Client: The target is hypoxanthine phosphoribosyltransferase from Fibrobacter.

Target sequence: MYKLPSAPLITAQEINARLDTLASELKAFDFDVILSALTGSYMFTADLSRRIATPKLRIAFIKASSYGESDQPNATVHISGLEGLDIKGKRVLLIDDILDTGNTMYSLVKAIADYSPASITTCVLLNKESRRTVNYHADFVGFEIEDKFVVGYGLDYANTYRTYPEVWALEEA

Starting nanobody sequence: QVQLQESGGGLVQPGGSLRLSCAASGTIRSNNRMGWYRQAPGKERELVASIIVGIFTKYAESVEGRFTISRDNVKNTLYLQMNSLKPEDTAMYYCRDEPHDSWGQGTQVTVSS

Modelled complex:
Amino acid sequence: MYKLPSAPLITAQEINARLDTLASELKAFDFDVILSALTGSYMFTADLSRRIATPKLRIAFIKASSYGESDQPNATVHISGLEGLDIKGKRVLLIDDILDTGNTMYSLVKAIADYSPASITTCVLLNKESRRTVNYHADFVGFEIEDKFVVGYGLDYANTYRTYPEVWALEEA
Amino acid sequence: QVQLQESGGGLVQPGGSLRLSCAASGTIRSNNRMGWYRQAPGKERELVASIIVGIFTKYAESVEGRFTISRDNVKNTLYLQMNSLKPEDTAMYYCRDEPHDSWGQGTQVTVSS
Repeated sequence: MYKLPSAPLITAQEINARLDTLASELKAFDFDVILSALTGSYMFTADLSRRIATPKLRIAFIKASSYGESDQPNATVHISGLEGLDIKGKRVLLIDDILDTGNTMYSLVKAIADYSPASITTCVLLNKESRRTVNYHADFVGFEIEDKFVVGYGLDYANTYRTYPEVWALEEA
Repeated sequence: QVQLQESGGGLVQPGGSLRLSCAASGTIRSNNRMGWYRQAPGKERELVASIIVGIFTKYAESVEGRFTISRDNVKNTLYLQMNSLKPEDTAMYYCRDEPHDSWGQGTQVTVSS
């Protein structure tokens, strides 16, 4: 059984400040396309994309799935959500919520590379470096966090807490 | 503005090797896709190899297993190691930085028996 602690791990004010600094760094890339990995990154994507918006910037919300139930690091990954969007030769920003082991994100980045984009830049809201099992790093990280079970700001536990404006570290009751 | 300069071409016997280099005048981000292209007389320019460092490499079917693309991000230099060269590899070779749509001037590779 889990409970919320008395204070959030990351406040809404801290998130807003970090979004401003992330956006300042990301604007220089002049991205053509955001690919947002469903579902936990939706708030992060909404807030970040509004800060880097240009008339040409397009967004697709994507899911990655492997054929079968394979967990292998080099498993073939199918991406849904790219229908009607041509990313060949485009400057791509991939947004996700948490980078922990890195296996899924590394496979996703390799699958996106098969579409021959001009570049792939990665940005995650939360990085759990201690959980990493592959040699992969995101290009931009919102916050470095310890190995904690986190919810809020799009992240859920059993579809609970997702709409909270903060990031919370759940504790055992 | 990034300018690209290829070097390392020349005349070589069939079965020989060459290493092409492409130096960039400005910073090229490590997550950019870069590539080697070639153009033989009377033919269209074709992709030979492309790379995003740490993520993927891709080769034309005709060169796979014989050519190796690599990039030194510290030196800001792209390489093409060409082994087991064949007469049909004769062409002008160009490097490219895909996000900036920048080309080099080319370096000639001639493989003659």

Consultant: Every structure and binding outcome here is a prediction from a modelled interface, not a measurement.

Client: Numbering sequentially along each chain, what does I55V in the binder's CDR2 do?

Consultant: It underperforms the starting design in silico. Valine keeps isoleucine's branched, hydrophobic character but is a carbon smaller. Neither design has a reliable placement on the target, so no contact can be blamed. The starting design is the incumbent, the best so far and the base for the next mutation.

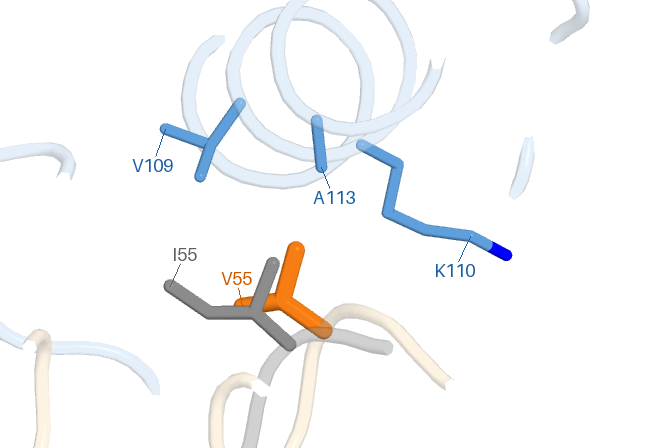
Binder mutation I55V, with the old side chain in gray, the new one in orange and target residues V109, K110 and A113 in blue. Only one of the repeated predictions is pictured each time, with dashes for its possible hydrogen bonds; the text goes by what most predictions agree on, which may be fewer bonds.

Client: What about N32V in CDR1?

Consultant: The modelled interaction gets weaker, and N32 stays. A polar amide gives way to a small hydrophobic side chain, but with the binding geometry uncertain before and after, the cause is unclear.

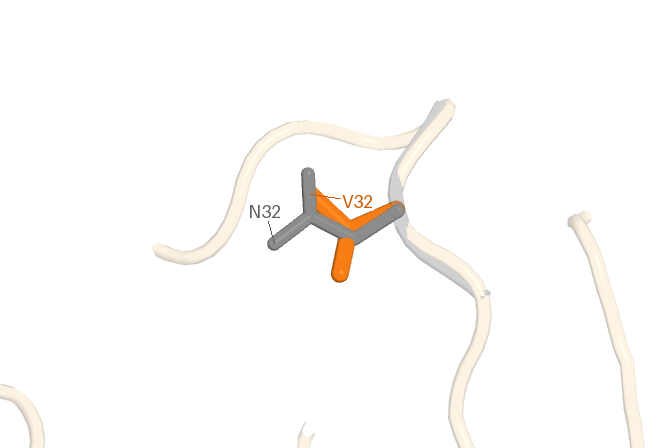
N32V, with the old binder laid onto the new pose and no target residue near enough to draw.

Client: How does I55Y fare?

Consultant: It is expected to reduce affinity and is dropped. Tyrosine offers an aromatic ring and a hydroxyl that can hydrogen bond, yet the binder still has no dependable pose.

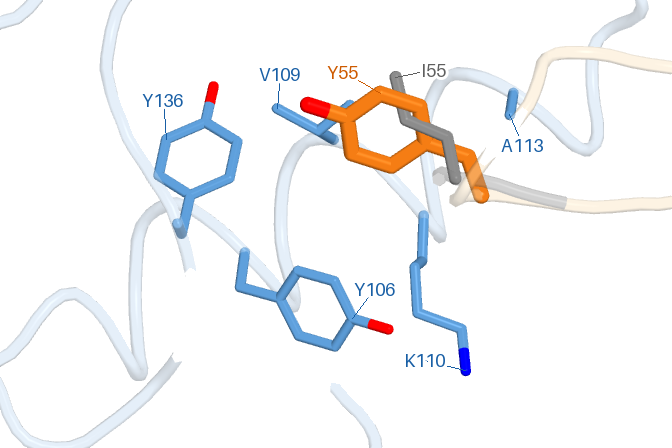
I55Y, shown with target residues Y106, V109, K110, A113 and Y136.

Client: And I52E, also in CDR2?

Consultant: This variant underperforms the incumbent in silico. Glutamate puts a negative charge where there was only hydrocarbon. Burying an unpaired charge is generally costly, though the structures are too uncertain to say that happens here.

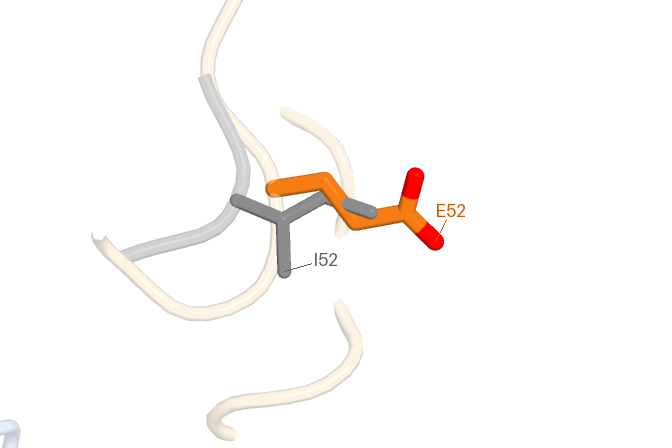
I52E, with the old binder overlaid on the new pose and no target residue within drawing range.

Client: What if the mutation is I52M?

Consultant: The modelled interaction weakens here too, so I52 remains. Methionine is still hydrophobic, but unbranched and more flexible. No trustworthy interface emerges to explain the difference.

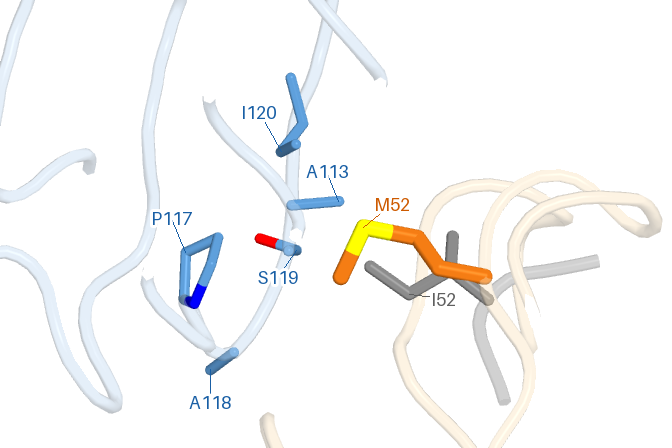
I52M, shown with target residues A113, P117, A118, S119 and I120.

Client: What does R29T do in CDR1?

Consultant: Predicted affinity falls, and R29 is retained. A long, positively charged side chain becomes short and neutral, while the binder's position on the target stays unresolved.

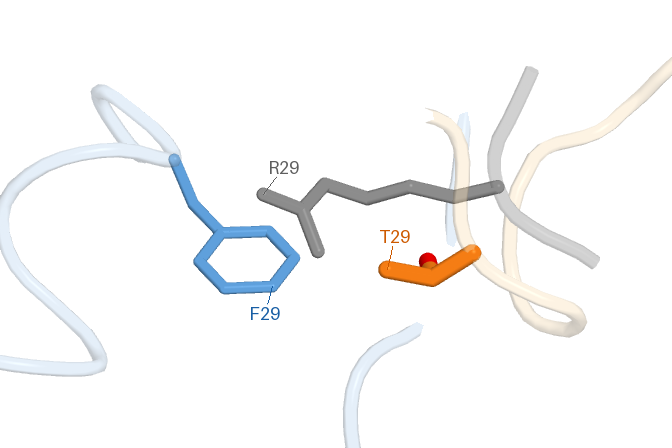
R29T, shown with target residue F29.

Client: How about P99F in CDR3?

Consultant: It underperforms in silico and is set aside. Phenylalanine adds aromatic surface and removes proline's restraint on the backbone. Without a credible pose, those effects cannot be separated.

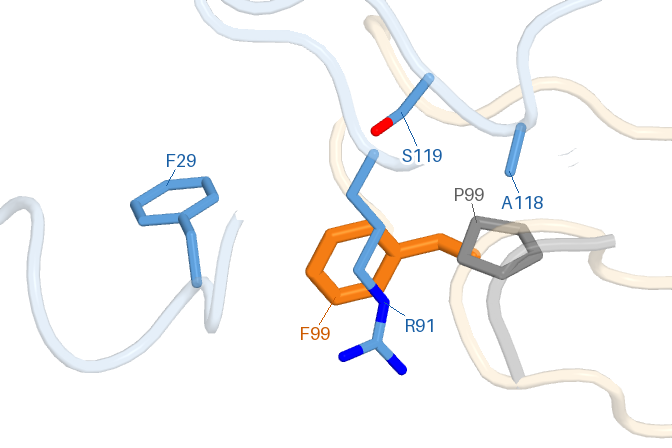
P99F, shown with target residues F29, R91, A118 and S119.

Client: Back in CDR2, what happens with I55M?

Consultant: The modelled interaction is weaker than the incumbent's. A longer, more pliable hydrophobic side chain leaves the binder's placement in doubt, so there are no contacts to compare.

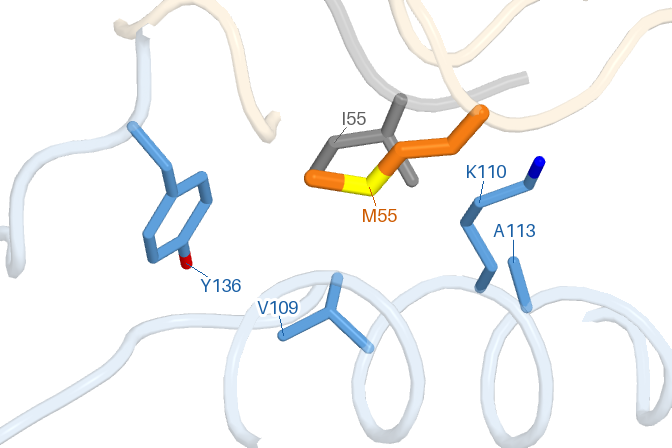
I55M, shown with target residues V109, K110, A113 and Y136.

Client: What is the prediction for P99E?

Consultant: It is expected to reduce affinity, so proline stays. Glutamate brings a negative charge and more backbone freedom to CDR3, but no well-defined complex results.

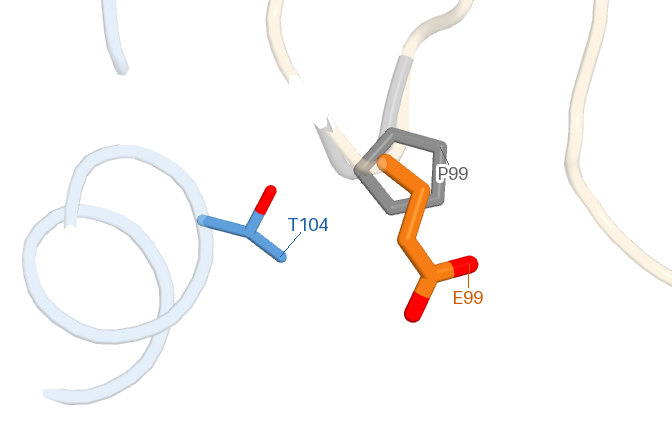
P99E, with the old binder laid onto the new pose and target residue T104 drawn.

Client: What comes of R33N in CDR1?

Consultant: The modelled interaction gets weaker, and R33 is kept. Asparagine can still hydrogen bond but lacks arginine's reach and charge. Neither design settles on the target clearly enough to show which matters.

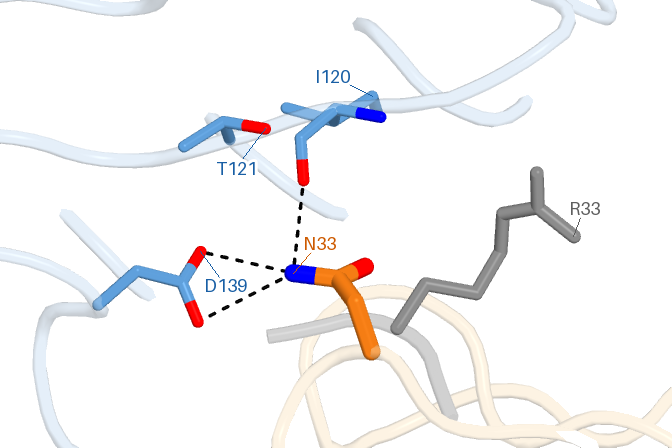
R33N, with the old binder superimposed on the new pose and target residues I120, T121 and D139 drawn.

Client: And P99K in CDR3?

Consultant: That also underperforms in silico. With aromatic, acidic and basic replacements all behind proline, its effect on loop shape may matter. That is only an inference, since none of these poses is dependable.

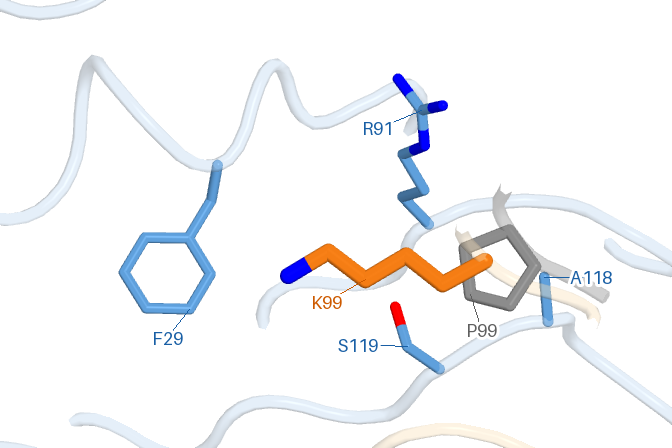
P99K, shown with target residues F29, R91, A118 and S119.

Client: How does I52K compare?

Consultant: Predicted affinity drops, leaving the incumbent unchanged. Both charges and the flexible methionine now trail isoleucine, which suggests a preference for a compact, branched hydrophobic side chain. The placement is again too uncertain to confirm that through contacts.

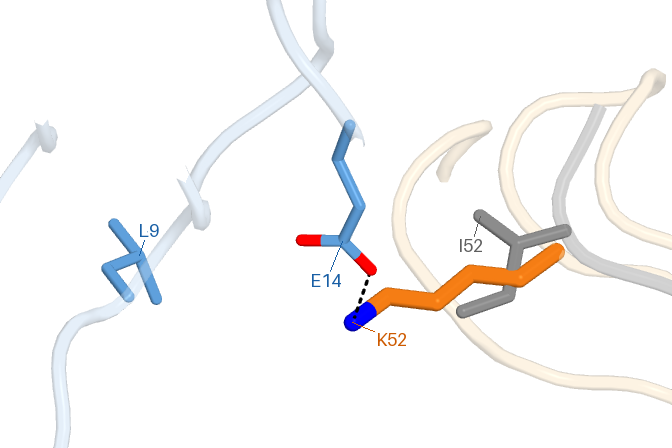
I52K, with the old binder overlaid on the new pose and target residues L9 and E14 drawn.

Client: What does I55L do?

Consultant: It underperforms the starting design in silico and is discarded. Leucine has the same atoms as isoleucine with the branch moved outward, and that change of shape yields no convincing binding arrangement.

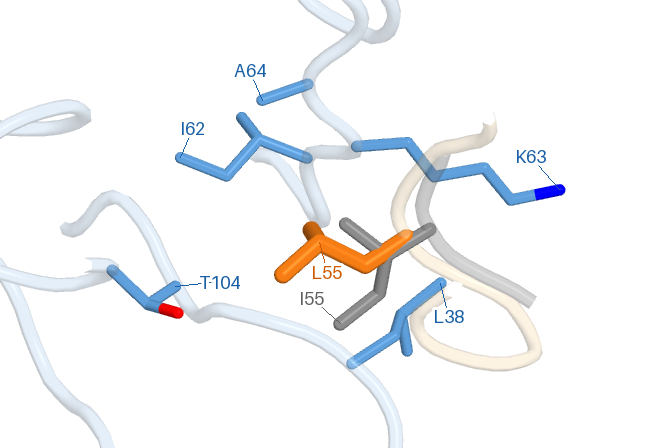
I55L, with the old binder laid onto the new pose and target residues L38, I62, K63, A64 and T104 drawn.

Client: What about I55R?

Consultant: The modelled interaction gets much stronger, and this variant becomes the incumbent. Where the isoleucine design has no reliable pose, binder R55 lies against target Y106 and Y136 and hydrogen bonds to the backbone of target N135.

Arginine ends in a flat, positively charged guanidinium group, which generally sits well against aromatic rings and can donate hydrogen bonds to backbone oxygens. Valine, leucine and methionine offer no such donor, and tyrosine carries its hydroxyl on a rigid, uncharged ring. Arginine's combination of reach, charge and hydrogen bonding plausibly anchors CDR2 here.

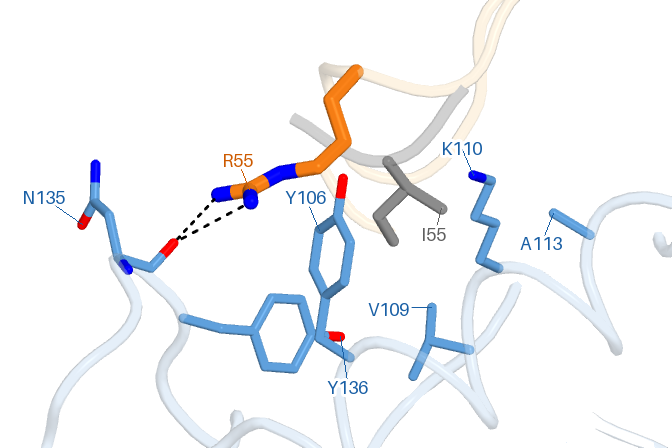
I55R, shown with target residues Y106, V109, K110, A113, N135 and Y136.

Client: With R55 carried forward, how does N31T in CDR1 fare?

Consultant: It is expected to enhance affinity, and it joins I55R in the new incumbent. Binder N31 rests against target I120, shares a backbone-to-backbone hydrogen bond with it, and also hydrogen bonds to target T121. Threonine keeps both interactions with I120 and trades the bond to T121 for close packing against it.

Losing a hydrogen bond need not hurt, since polar groups must give up water to form one. Threonine's branched side chain may fit this surface better, and its preference for an extended backbone may support the pairing with I120.

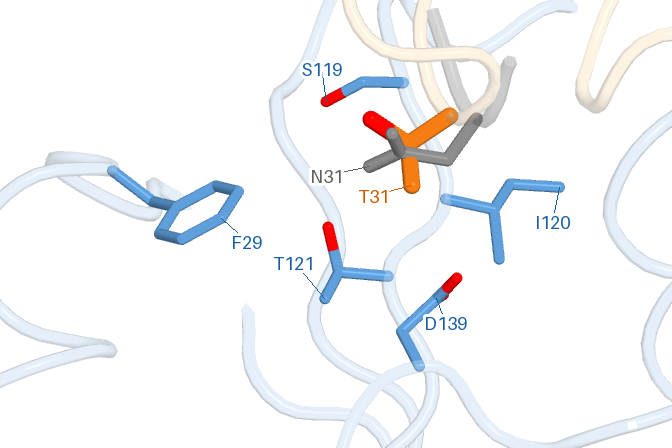
N31T, shown with target residues F29, S119, I120, T121 and D139.

Client: What happens when R29N is added to I55R+N31T?

Consultant: The variant underperforms the incumbent in silico, so R29 stays. Arginine and asparagine both touch target F29. Elsewhere, binder V53 gains contact with target I120, while binder R55 loses its contact with target Y106. The shorter side chain may cover the F29 ring less well or let the binder shift at the expense of CDR2.

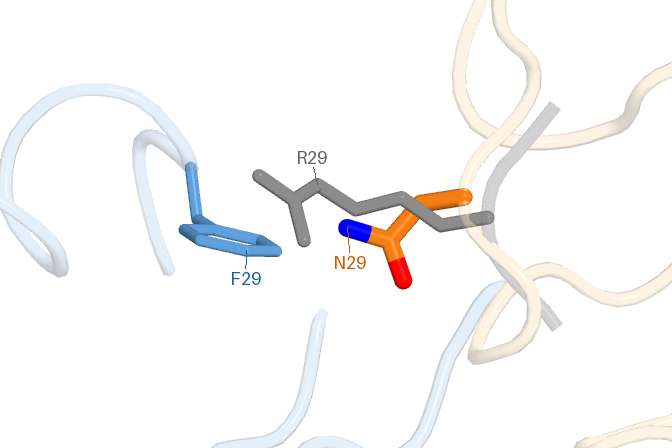
R29N, shown with target residue F29.

Client: And R33L?

Consultant: The modelled interaction gets far weaker, and the mutation is rejected. Like arginine, leucine sits against target A118 and forms a backbone-to-backbone hydrogen bond with it, so the contacts do not explain the large loss. Arginine's charge or its support of the binder's own loops could matter, which would also fit the earlier R33N result, but that is conjecture.

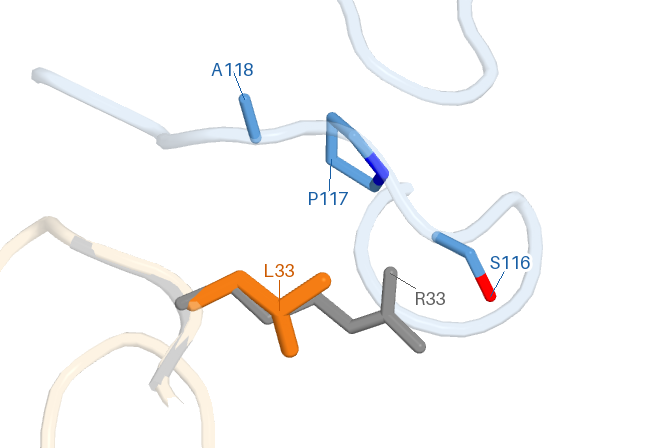
R33L, shown with target residues S116, P117 and A118.

Client: What is the prediction for R29A?

Consultant: It is expected to reduce affinity, and the incumbent stands. Binder R29 leans on target F29, whereas alanine makes no consistent contact with the target. Binder R33 picks up a contact with target S116, but binder V53 loses one with target V109. Since threonine, asparagine and alanine all trail arginine, this position probably benefits from its length, its charge or both next to the aromatic ring.

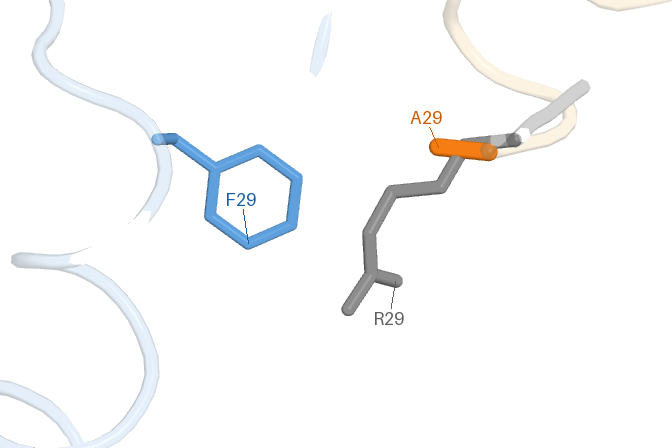
R29A, shown with target residue F29.

Client: Which design is best overall?

Consultant: I55R+N31T, which far outperforms the starting design in silico and has a confidently predicted interface. I55R supplies the large step, and N31T adds a further gain.

Final nanobody sequence: QVQLQESGGGLVQPGGSLRLSCAASGTIRSTNRMGWYRQAPGKERELVASIIVGRFTKYAESVEGRFTISRDNVKNTLYLQMNSLKPEDTAMYYCRDEPHDSWGQGTQVTVSS

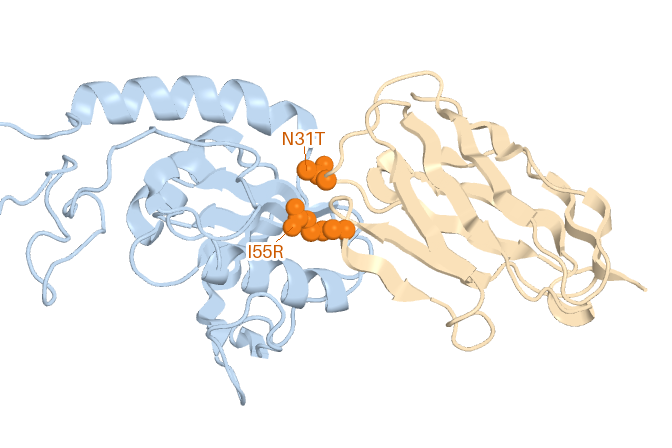
The whole final complex, with the target in pale blue, the binder in pale orange and the side chains from I55R+N31T as orange spheres.

Client: What does this target want from a binder?

Consultant: In CDR2, the predictions favor arginine at 55, reaching target Y106, Y136 and the backbone of N135. Hydrophobic binder residues sit alongside it: I52 meets target P117, S119 and I120, V53 meets V109, and F56 covers Y106, V109, K110 and A113. Binder K58 hydrogen bonds to target S116 and the backbone of D114. No variant tests V53, F56 or K58, so their roles rest on the model alone.

In CDR1, binder T31 and R33 pair their backbones with target I120 and A118, respectively, while binder R29 rests on target F29. The predictions favor a small, branched threonine at 31 and long, charged arginines at 29 and 33. In CDR3, binder E98 and P99 both touch target A118, and the P99 backbone hydrogen bonds to target R91.

The predictions argue against shortening R29, putting leucine or asparagine at 33, and using aliphatic residues, methionine or tyrosine at 55. They also disfavor valine at 32, a charge or methionine at 52, and phenylalanine or a charge at 99, although those comparisons come from uncertain poses without R55 and deserve more caution.